The target was the stabilization protein from Hyphomicrobiales.

Target sequence: MKIRFTRPALTDLAVLTEYIAARSPQGARHVRQRIKDALDHLSDYPMLGKQTDDPTIRRLTTIPYPYLIFYEVTDAAIIVHAVRHSARDPGSMPDA

Starting minibinder sequence: MRITIEEARRIVERLIEEPGEAEAEELFDRLIENAREEGGFTPETLRLISLLFLPLLNVEPYPQ

The predicted pose of the binder on its target:
């Protein structure tokens, strides 16, 4: 299934990268790969994420570093609406 | 190791048309390093970083 990003979701990825880079430059280098791994799984298993209070929106938590990917499954594509870091605590960030 | 923003933009535009994961990953790392040395991300650097996720995201759906 094809994956598409809304403009806000693309901004979230850049902001997430910036946030992590300021705290862990080595961790920032891994953000792209972790997102890629999560999206590969999502493409294979569109219902992998849990349904949120909005019945059209699902949330996937990535592993081993918990990013939250908020997405919608349509007939044509998976649409990613937002990407967040699941923990606001700096102590849970990867260190370099 | 520093890459100009103009050079980076040209590479990103090429990667969107003709994806190359190794080159995309290398450019991503260089943009991160540039921002660290400059003390932050410029709006243009953030835009280019976001676009580097696009080559990963043209994953085709499984065949029906």
């Amino acid at each position: 299934m094809k994956i598409r990003f809304t403009r806000p979701a693309l901004t979230d990825l850049a902001v997430l990268t910036e946030y992590i880079a300021a705290r862990s430059p080595q961790g920032a280098r891994h953000v792209r790969q972790r997102i890629k791994d999560a999206l590969d799984h999502l493409s294979d298993y569109p219902m992998l994420g849990k349904q949120t209070d909005d019945p059209t929106i699902r949330r996937l938590t990535t592993i081993p570093y918990p990013y939250l990917i908020f997405y919608e499954v349509t007939d044509a594509a998976i649409i990613v609406h937002a990407v967040r870091h699941s923990a606001r605590d700096p102590g849970s960030m990867p260190d370099a | 190791m520093r890459i100009t923003i103009e050079e980076a933009r040209r590479i990103v535009e090429r990667l969107i048309e003709e994806p190359g994961e190794a080159e995309a990953e290398e450019l991503f790392d260089r943009l991160i390093e540039n921002a660290r040395e400059e003390g932050g991300f410029t709006p243009e650097t953030l835009r280019l970083i976001s676009l580097l996720f696009l080559p990963l995201l043209n994953v085709e759906p499984y065949p029906q």

Every structure and binding outcome described here was predicted by computation, and none was measured.

## Round 1: position 53

The first swap was phenylalanine 53 to tryptophan, in the binder's third helix, where the old ring lay against target Leu13, Arg32 and Ile35. The calculation strongly favored it, and it became the parent sequence for the next round.

Tryptophan kept target Leu13 and Arg32, traded Ile35 for Val31 and hydrogen-bonded to Thr17. Elsewhere, binder Glu21 moved its salt bridge from target Arg32 to Lys36, and binder Asp29 took over the arginine. The indole probably suited this site because it offers both an aromatic face and a hydrogen-bond donor.

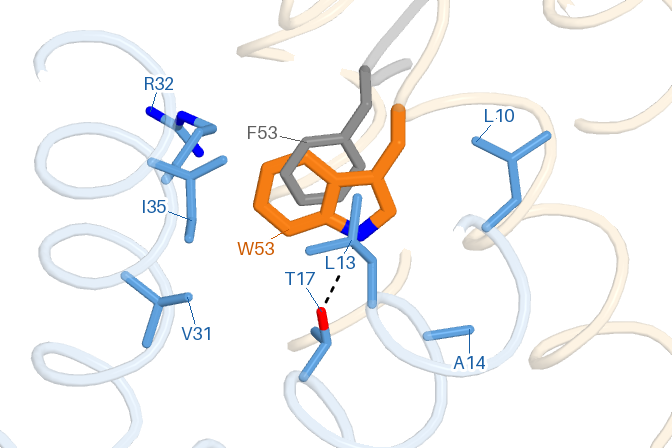
Phenylalanine 53 (gray) to tryptophan (orange), with target residues including Leu13, Thr17, Val31 and Arg32 in blue. These views use one predicted model apiece and draw its polar contacts as dashes; a bond that most other predictions lack is treated as absent in the text.

## Round 2: positions 21, 50 and 53

This round combined glutamate 21 to alanine, serine 50 to phenylalanine and tryptophan 53 to phenylalanine. The glutamate had paired with target Lys36, the serine had touched target Leu10, and the tryptophan had occupied the site by target Thr17. The set was strongly disfavored and dropped.

Binder Phe50 reached target Arg7, Leu10 and Thr11, but the Lys36 salt bridge and Thr17 hydrogen bond disappeared. Undoing the first swap plausibly contributed, although its share was not isolated.

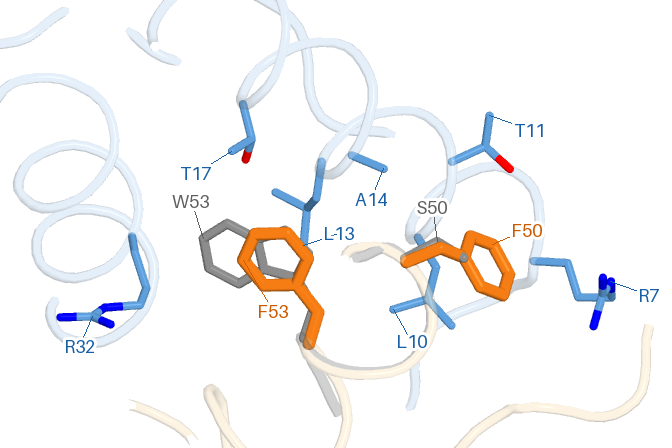
Tryptophan 53 and serine 50, each to phenylalanine, near target Arg7, Leu10, Leu13 and Thr17.

## Round 3: positions 32, 34 and 61

Isoleucine 32 to valine and asparagine 34 to glutamine, in the second helix, joined proline 61 to isoleucine in the binder's tail. The isoleucine had touched target Ala21, the asparagine had no lasting partner, and the proline had a backbone hydrogen bond to target Arg4. Favored by the calculation, this became the parent sequence.

Binder Val32 met target Ala28, binder Ile61 rested against target Arg7 and Leu10, and the glutamine stayed unengaged. Binder Phe41 also gained a backbone hydrogen bond to target Glu18. Added nonpolar contact from the tail may have helped, but no single swap could be credited.

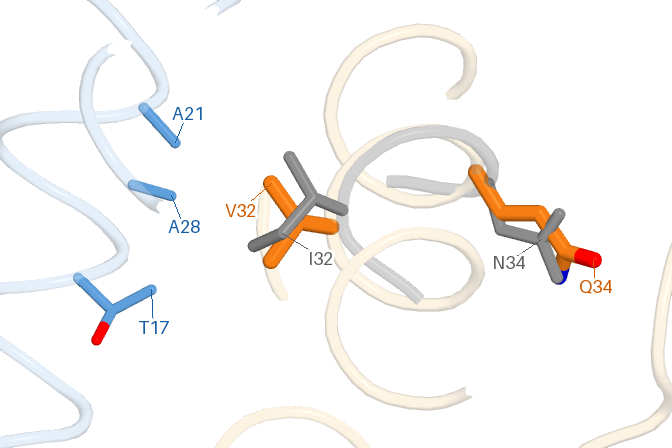
Isoleucine 32 to valine and asparagine 34 to glutamine, with target Thr17, Ala21 and Ala28.

## Round 4: position 41

The swap was phenylalanine 41 to glutamine, in the loop between the second and third helices. The phenylalanine had covered target Thr17 and Glu18, with a backbone hydrogen bond to the latter. The calculation strongly disfavored the change, so the parent sequence stood.

Glutamine only leaned on target Glu18, and binder Arg36 lost its hold on target Ala21 and Pro25. The ring may have braced both the loop and the neighboring helix end.

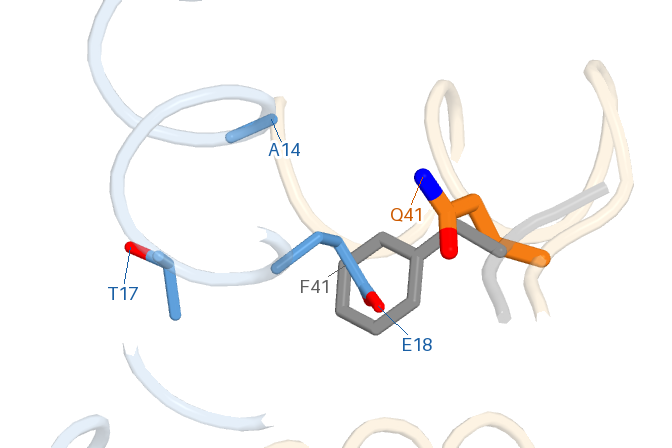
Phenylalanine 41 to glutamine, beside target Ala14, Thr17 and Glu18.

## Round 5: position 33

Glutamate 33 to aspartate shortened a second-helix side chain that had no consistent target contact. The calculation was indifferent, and the swap was not kept.

Aspartate just grazed target Arg29, so this was probably a peripheral position. The backbone hydrogen bond between binder Phe41 and target Glu18 was lost without evident cost.

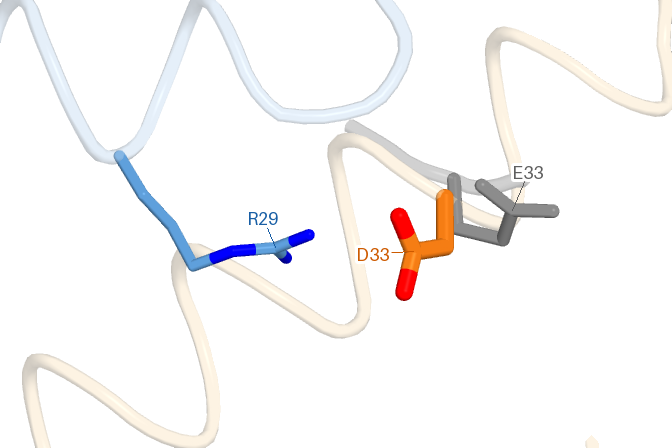
Glutamate 33 to aspartate, near target Arg29.

## Round 6: position 50

Serine 50 to alanine removed a hydroxyl from a third-helix residue that touched target Leu10. It was neither favored nor disfavored, and the parent sequence remained.

Alanine made the same contact, suggesting that the hydroxyl added little beside this nonpolar residue.

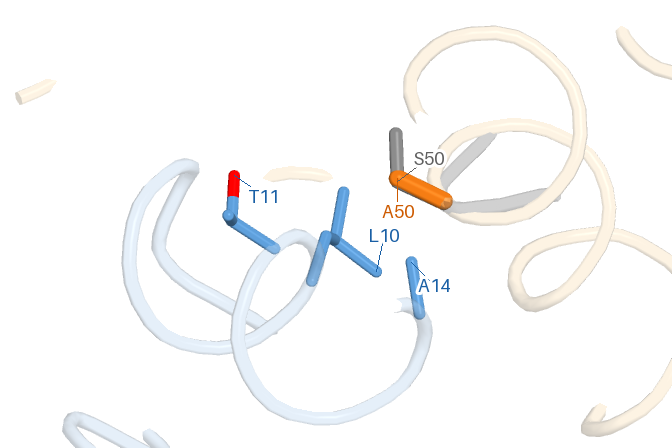
Serine 50 to alanine, with target Leu10, Thr11 and Ala14.

## Round 7: positions 53, 60 and 61

The swaps were tryptophan 53 to phenylalanine, glutamate 60 to aspartate and isoleucine 61 to tyrosine. On the target, the tryptophan had engaged Leu13, Thr17, Val31, Arg32 and Ile35, the glutamate had bonded to Arg4 and the Phe5 backbone, and the isoleucine had touched Arg7 and Leu10. The result was about level with the parent sequence, which was retained.

Phenylalanine kept only target Leu13 and Arg32, while tyrosine preserved the isoleucine's contacts. Aspartate formed a salt bridge with target Lys2 and paired its backbone with target Ile3 and Phe5. Longer pairing along this strand may have offset the loss of tryptophan.

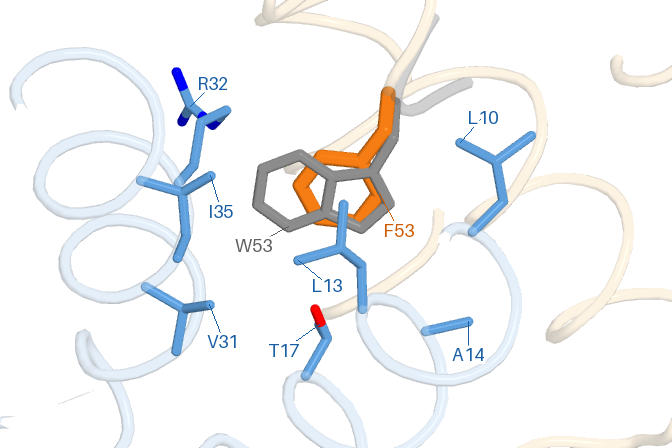
Tryptophan 53 to phenylalanine, among target Leu13, Thr17, Val31, Arg32 and Ile35.

## Round 8: positions 28, 50 and 62

Phenylalanine 28 to tryptophan came with serine 50 to aspartate and tyrosine 62 to phenylalanine. The old phenylalanine had touched target Thr17, Ala28 and Arg32; the serine, target Leu10; and the tyrosine, target Arg4, Thr6, Ile79 and the Phe5 backbone. Strongly disfavored, the combination was discarded.

Each new residue kept those partners, but binder Val32, Arg36 and Phe41 lost packing against target Ala28, Ala21 and Thr17, respectively. A charge beside target Leu10 or extra bulk in the second helix could have been responsible.

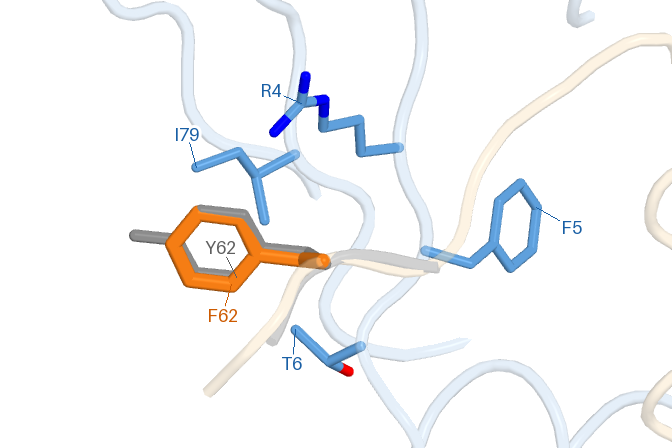
Tyrosine 62 to phenylalanine, with target Arg4, Phe5, Thr6 and Ile79.

## Round 9: positions 29, 41 and 56

This round made three swaps: aspartate 29 to leucine, phenylalanine 41 to leucine and leucine 56 to glutamine. The aspartate had touched target Arg29 and paired with target Arg32, which the old leucine also contacted, while the ring had covered target Thr17 and Glu18. The calculation disfavored the set by a wide margin, and none was kept.

Binder Leu29 only brushed target Arg29, binder Leu41 retained just target Glu18, and binder Gln56 stayed on target Arg32. Binder Glu25 supplied a replacement salt bridge to Arg32, so the missing ring was a plausible cause, though not isolated here.

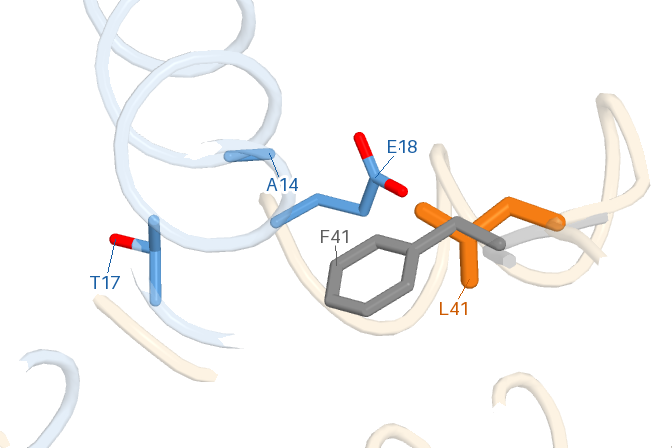
Phenylalanine 41 to leucine, near target Ala14, Thr17 and Glu18.

## Round 10: position 28

Phenylalanine 28 to methionine replaced the second-helix ring that lay against target Thr17, Ala28 and Arg32. The calculation showed no real preference, and phenylalanine stayed.

Methionine scarcely reached target Thr17, while binder Glu25 gained a salt bridge to target Arg32. Binder Phe41 lost its contact with target Thr17 and its hydrogen bond to target Glu18. Either the lost contacts mattered little or the new bridge compensated.

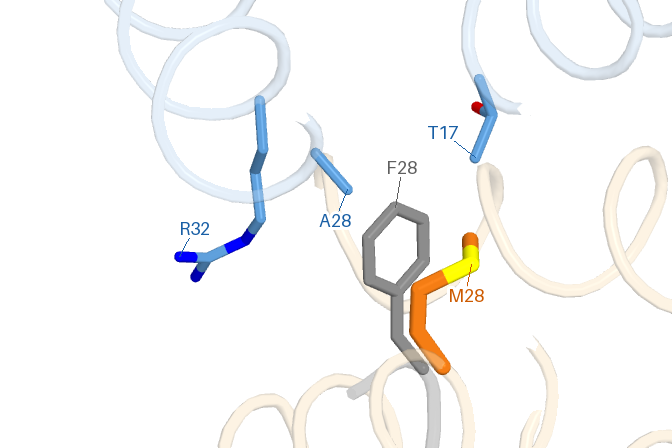
Phenylalanine 28 to methionine, with target Thr17, Ala28 and Arg32.

## Round 11: positions 25, 46 and 51

Glutamate 25 to glutamine accompanied leucine 46 to valine and leucine 51 to valine. The glutamate had touched target Arg32, binder Leu46 had covered target Ala14 and Val15, and binder Leu51 had no regular partner. The set was disfavored and left behind.

Binder Val46 made only glancing contact with target Ala14 and Glu18, and the other valine remained unengaged. Glutamine hydrogen-bonded to target Arg32, whose salt bridge moved from binder Asp29 to binder Glu21. Shorter reach at position 46 or the rearranged charges may have caused the decline.

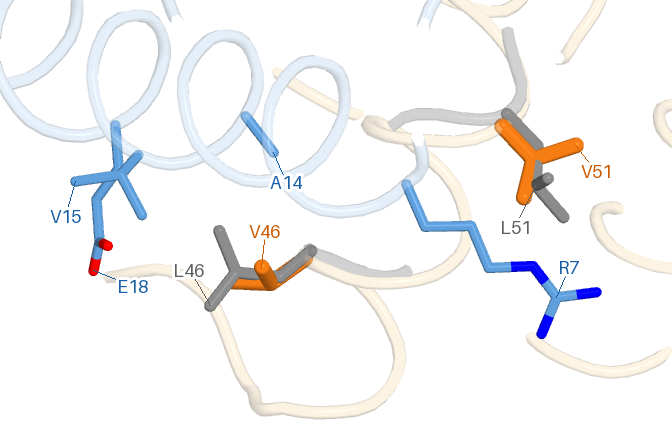
Leucines 46 and 51 to valine, with target Arg7, Ala14, Val15 and Glu18.

## Round 12: positions 20, 50 and 54

The swaps were glycine 20 to aspartate, serine 50 to alanine and leucine 54 to valine. The glycine, in a loop, had no persistent target contact, and the other two had touched target Leu10. The calculation favored this design, making it the parent sequence.

Alanine and valine stayed on target Leu10, and aspartate found no partner. Binder Glu60 gained contact with target Lys2 and backbone pairing with target Ile3, which may have helped. Alanine alone had been neutral, pointing to the other swaps or the combination, but their own contacts did not explain the gain.

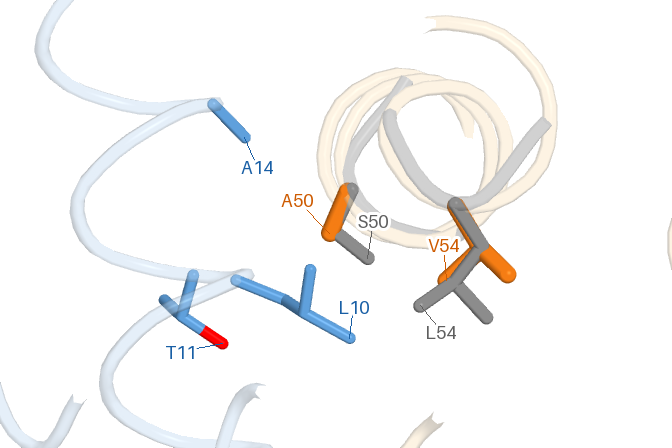
Serine 50 to alanine and leucine 54 to valine, beside target Leu10, Thr11 and Ala14.

## Round 13: position 53

Tryptophan 53 to tyrosine changed the ring that sat among target Leu13, Val31, Arg32 and Ile35 and hydrogen-bonded to target Thr17. The two came out about even, and tryptophan was retained.

Tyrosine gave up target Val31 and Ile35 but preserved the hydrogen bond. A polar group able to reach target Thr17 therefore seemed more useful than ring size alone.

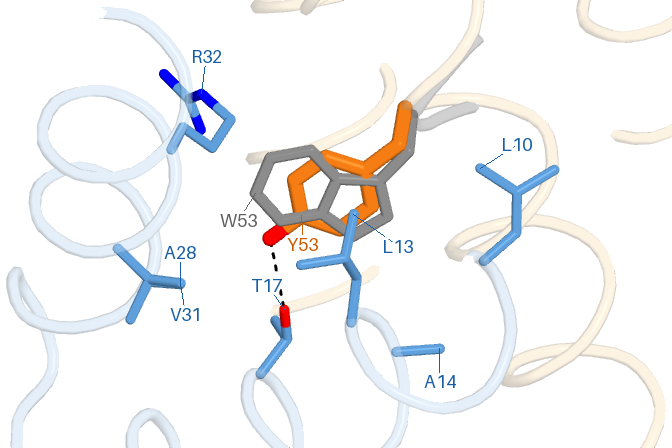
Tryptophan 53 to tyrosine, among target Leu13, Thr17, Val31 and Arg32.

## Round 14: positions 36, 41 and 59

Arginine 36 to lysine was combined with phenylalanine 41 to glutamine and valine 59 to serine. The arginine had touched target Ala21 and Pro25 and bonded to the Ala21 backbone, the ring had covered target Thr17 and Glu18, and the valine had rested on target Ile3 and Phe5. This was heavily disfavored and not carried forward.

Lysine only skimmed target Pro25, and neither glutamine nor serine held a contact. Glutamine had already been costly alone, and the other swaps may have loosened the helix end and tail as well.

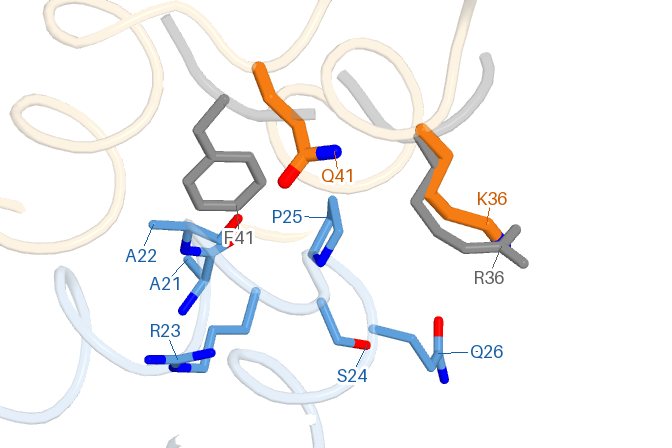
Arginine 36 to lysine and phenylalanine 41 to glutamine, with the old binder overlaid on the new pose near target Ala21 through Gln26.

## Round 15: position 32

Valine 32 to serine altered the second-helix residue facing target Ala28. The calculation disfavored it, leaving the parent sequence unchanged.

Serine made only faint contact with target Thr17 and Ala28. It was probably too small and polar for this patch, and a new salt bridge from binder Glu25 to target Arg32 did not make up the difference.

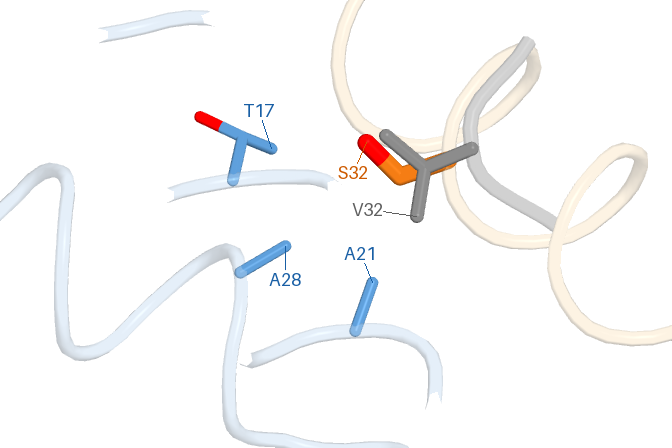
Valine 32 to serine, near target Thr17, Ala21 and Ala28.

## Round 16: positions 36, 41 and 59

Here the swaps were arginine 36 to histidine, phenylalanine 41 to valine and valine 59 to threonine. The old target partners were, in turn, Ala21 and Pro25, Thr17 and Glu18, and Ile3 and Phe5. Neither favored nor disfavored, the set was not adopted.

Histidine kept target Pro25 and bonded to the backbone of target Ala22. Valine preserved both the contact and the backbone hydrogen bond with target Glu18, and threonine held the same strand residues. Binder Val32 also gained target Ala21 and Pro25. Together these contacts may have seated the loop without an aromatic ring.

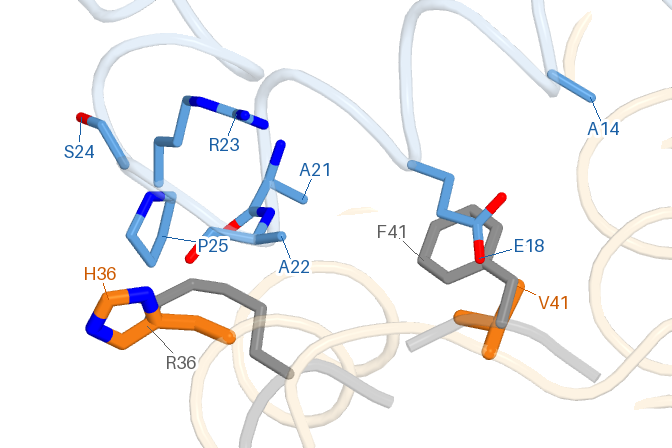
Arginine 36 to histidine and phenylalanine 41 to valine, with target Glu18, Ala21, Ala22 and Pro25.

## Round 17: position 41

Phenylalanine 41 to leucine, now made alone, replaced the ring over target Thr17 and Glu18. It was strongly disfavored by the calculation and set aside.

Leucine touched only target Glu18, without the hydrogen bond. Binder Phe28 lost target Ala28, binder Ile49 lost target Thr17, and binder Trp53 no longer bonded to that threonine. Hydrophobicity alone was apparently insufficient, and the shape of this residue may have set how both helices sat.

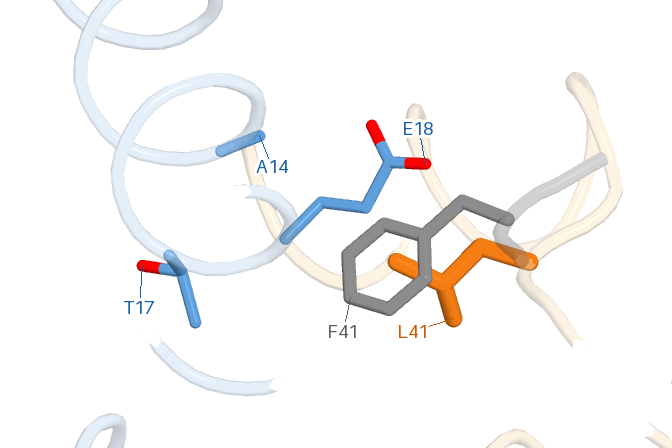
Phenylalanine 41 to leucine, beside target Ala14, Thr17 and Glu18.

## Round 18: positions 41, 49 and 56

Phenylalanine 41 to lysine came with isoleucine 49 to methionine and leucine 56 to glutamate. The ring had touched target Thr17 and Glu18; the isoleucine, target Ala14 and Thr17; and the leucine, target Arg32. The calculation strongly disfavored the set, and the parent sequence stood.

No reliable binding arrangement emerged, so contacts could not explain the result. Placing charges at two formerly nonpolar interface positions was one possible cause.

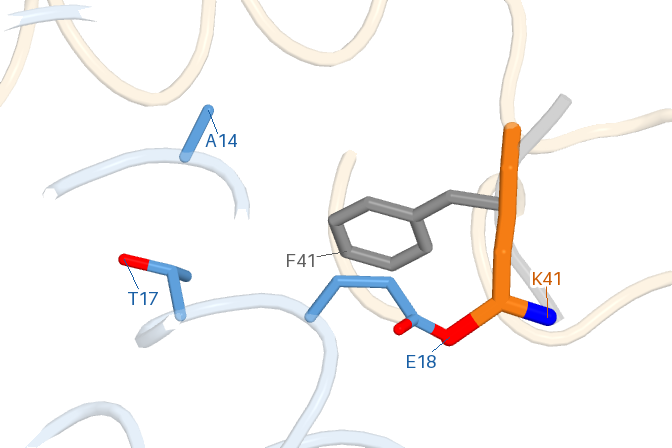
Phenylalanine 41 to lysine, with target Ala14, Thr17 and Glu18.

## The resulting design

The best design came from round 12 and was strongly favored over the start. It carried glycine 20 to aspartate, isoleucine 32 to valine, asparagine 34 to glutamine, serine 50 to alanine, phenylalanine 53 to tryptophan, leucine 54 to valine and proline 61 to isoleucine. Its interface was predicted with confidence.

Final sequence: MRITIEEARRIVERLIEEPDEAEAEELFDRLVEQAREEGGFTPETLRLIALLWVPLLNVEIYPQ

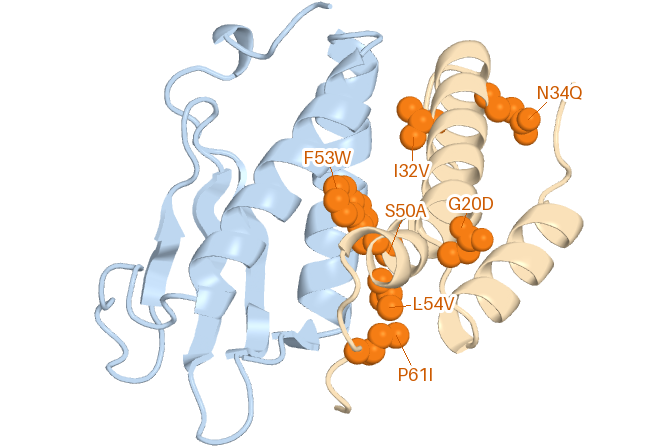
The final complex, with the target pale blue, the binder pale orange and side chains that differ from the start as orange spheres.

## What the predictions favored

The clearest preferences centered on target Thr17. At binder position 53, the predictions favored an aromatic residue able to hydrogen-bond to it, either tryptophan or tyrosine. At binder position 41 they favored phenylalanine, lying across target Thr17 and Glu18. Leucine and glutamine were each strongly disfavored there, and valine was tolerated in the one combination tried.

Around this center, the favored binder placed nonpolar side chains against the target's helices: Val32 on target Ala28, Leu46 and Ile49 around target Ala14, and compact Ala50 and Val54 on target Leu10. Binder Glu21 and Asp29 complemented target Lys36 and Arg32, while binder Arg36 bonded to the target backbone. The binder's tail, from Val59 to Tyr62, ran along target Ile3 to Phe5, combining nonpolar contact, backbone pairing and an acidic residue at position 60.

The predictions argued against serine at binder position 32. Bulk or charge at 50, a shorter side chain at 46, polar residues at 56 and serine at 59 also warranted caution, although each appeared only within a disfavored combination.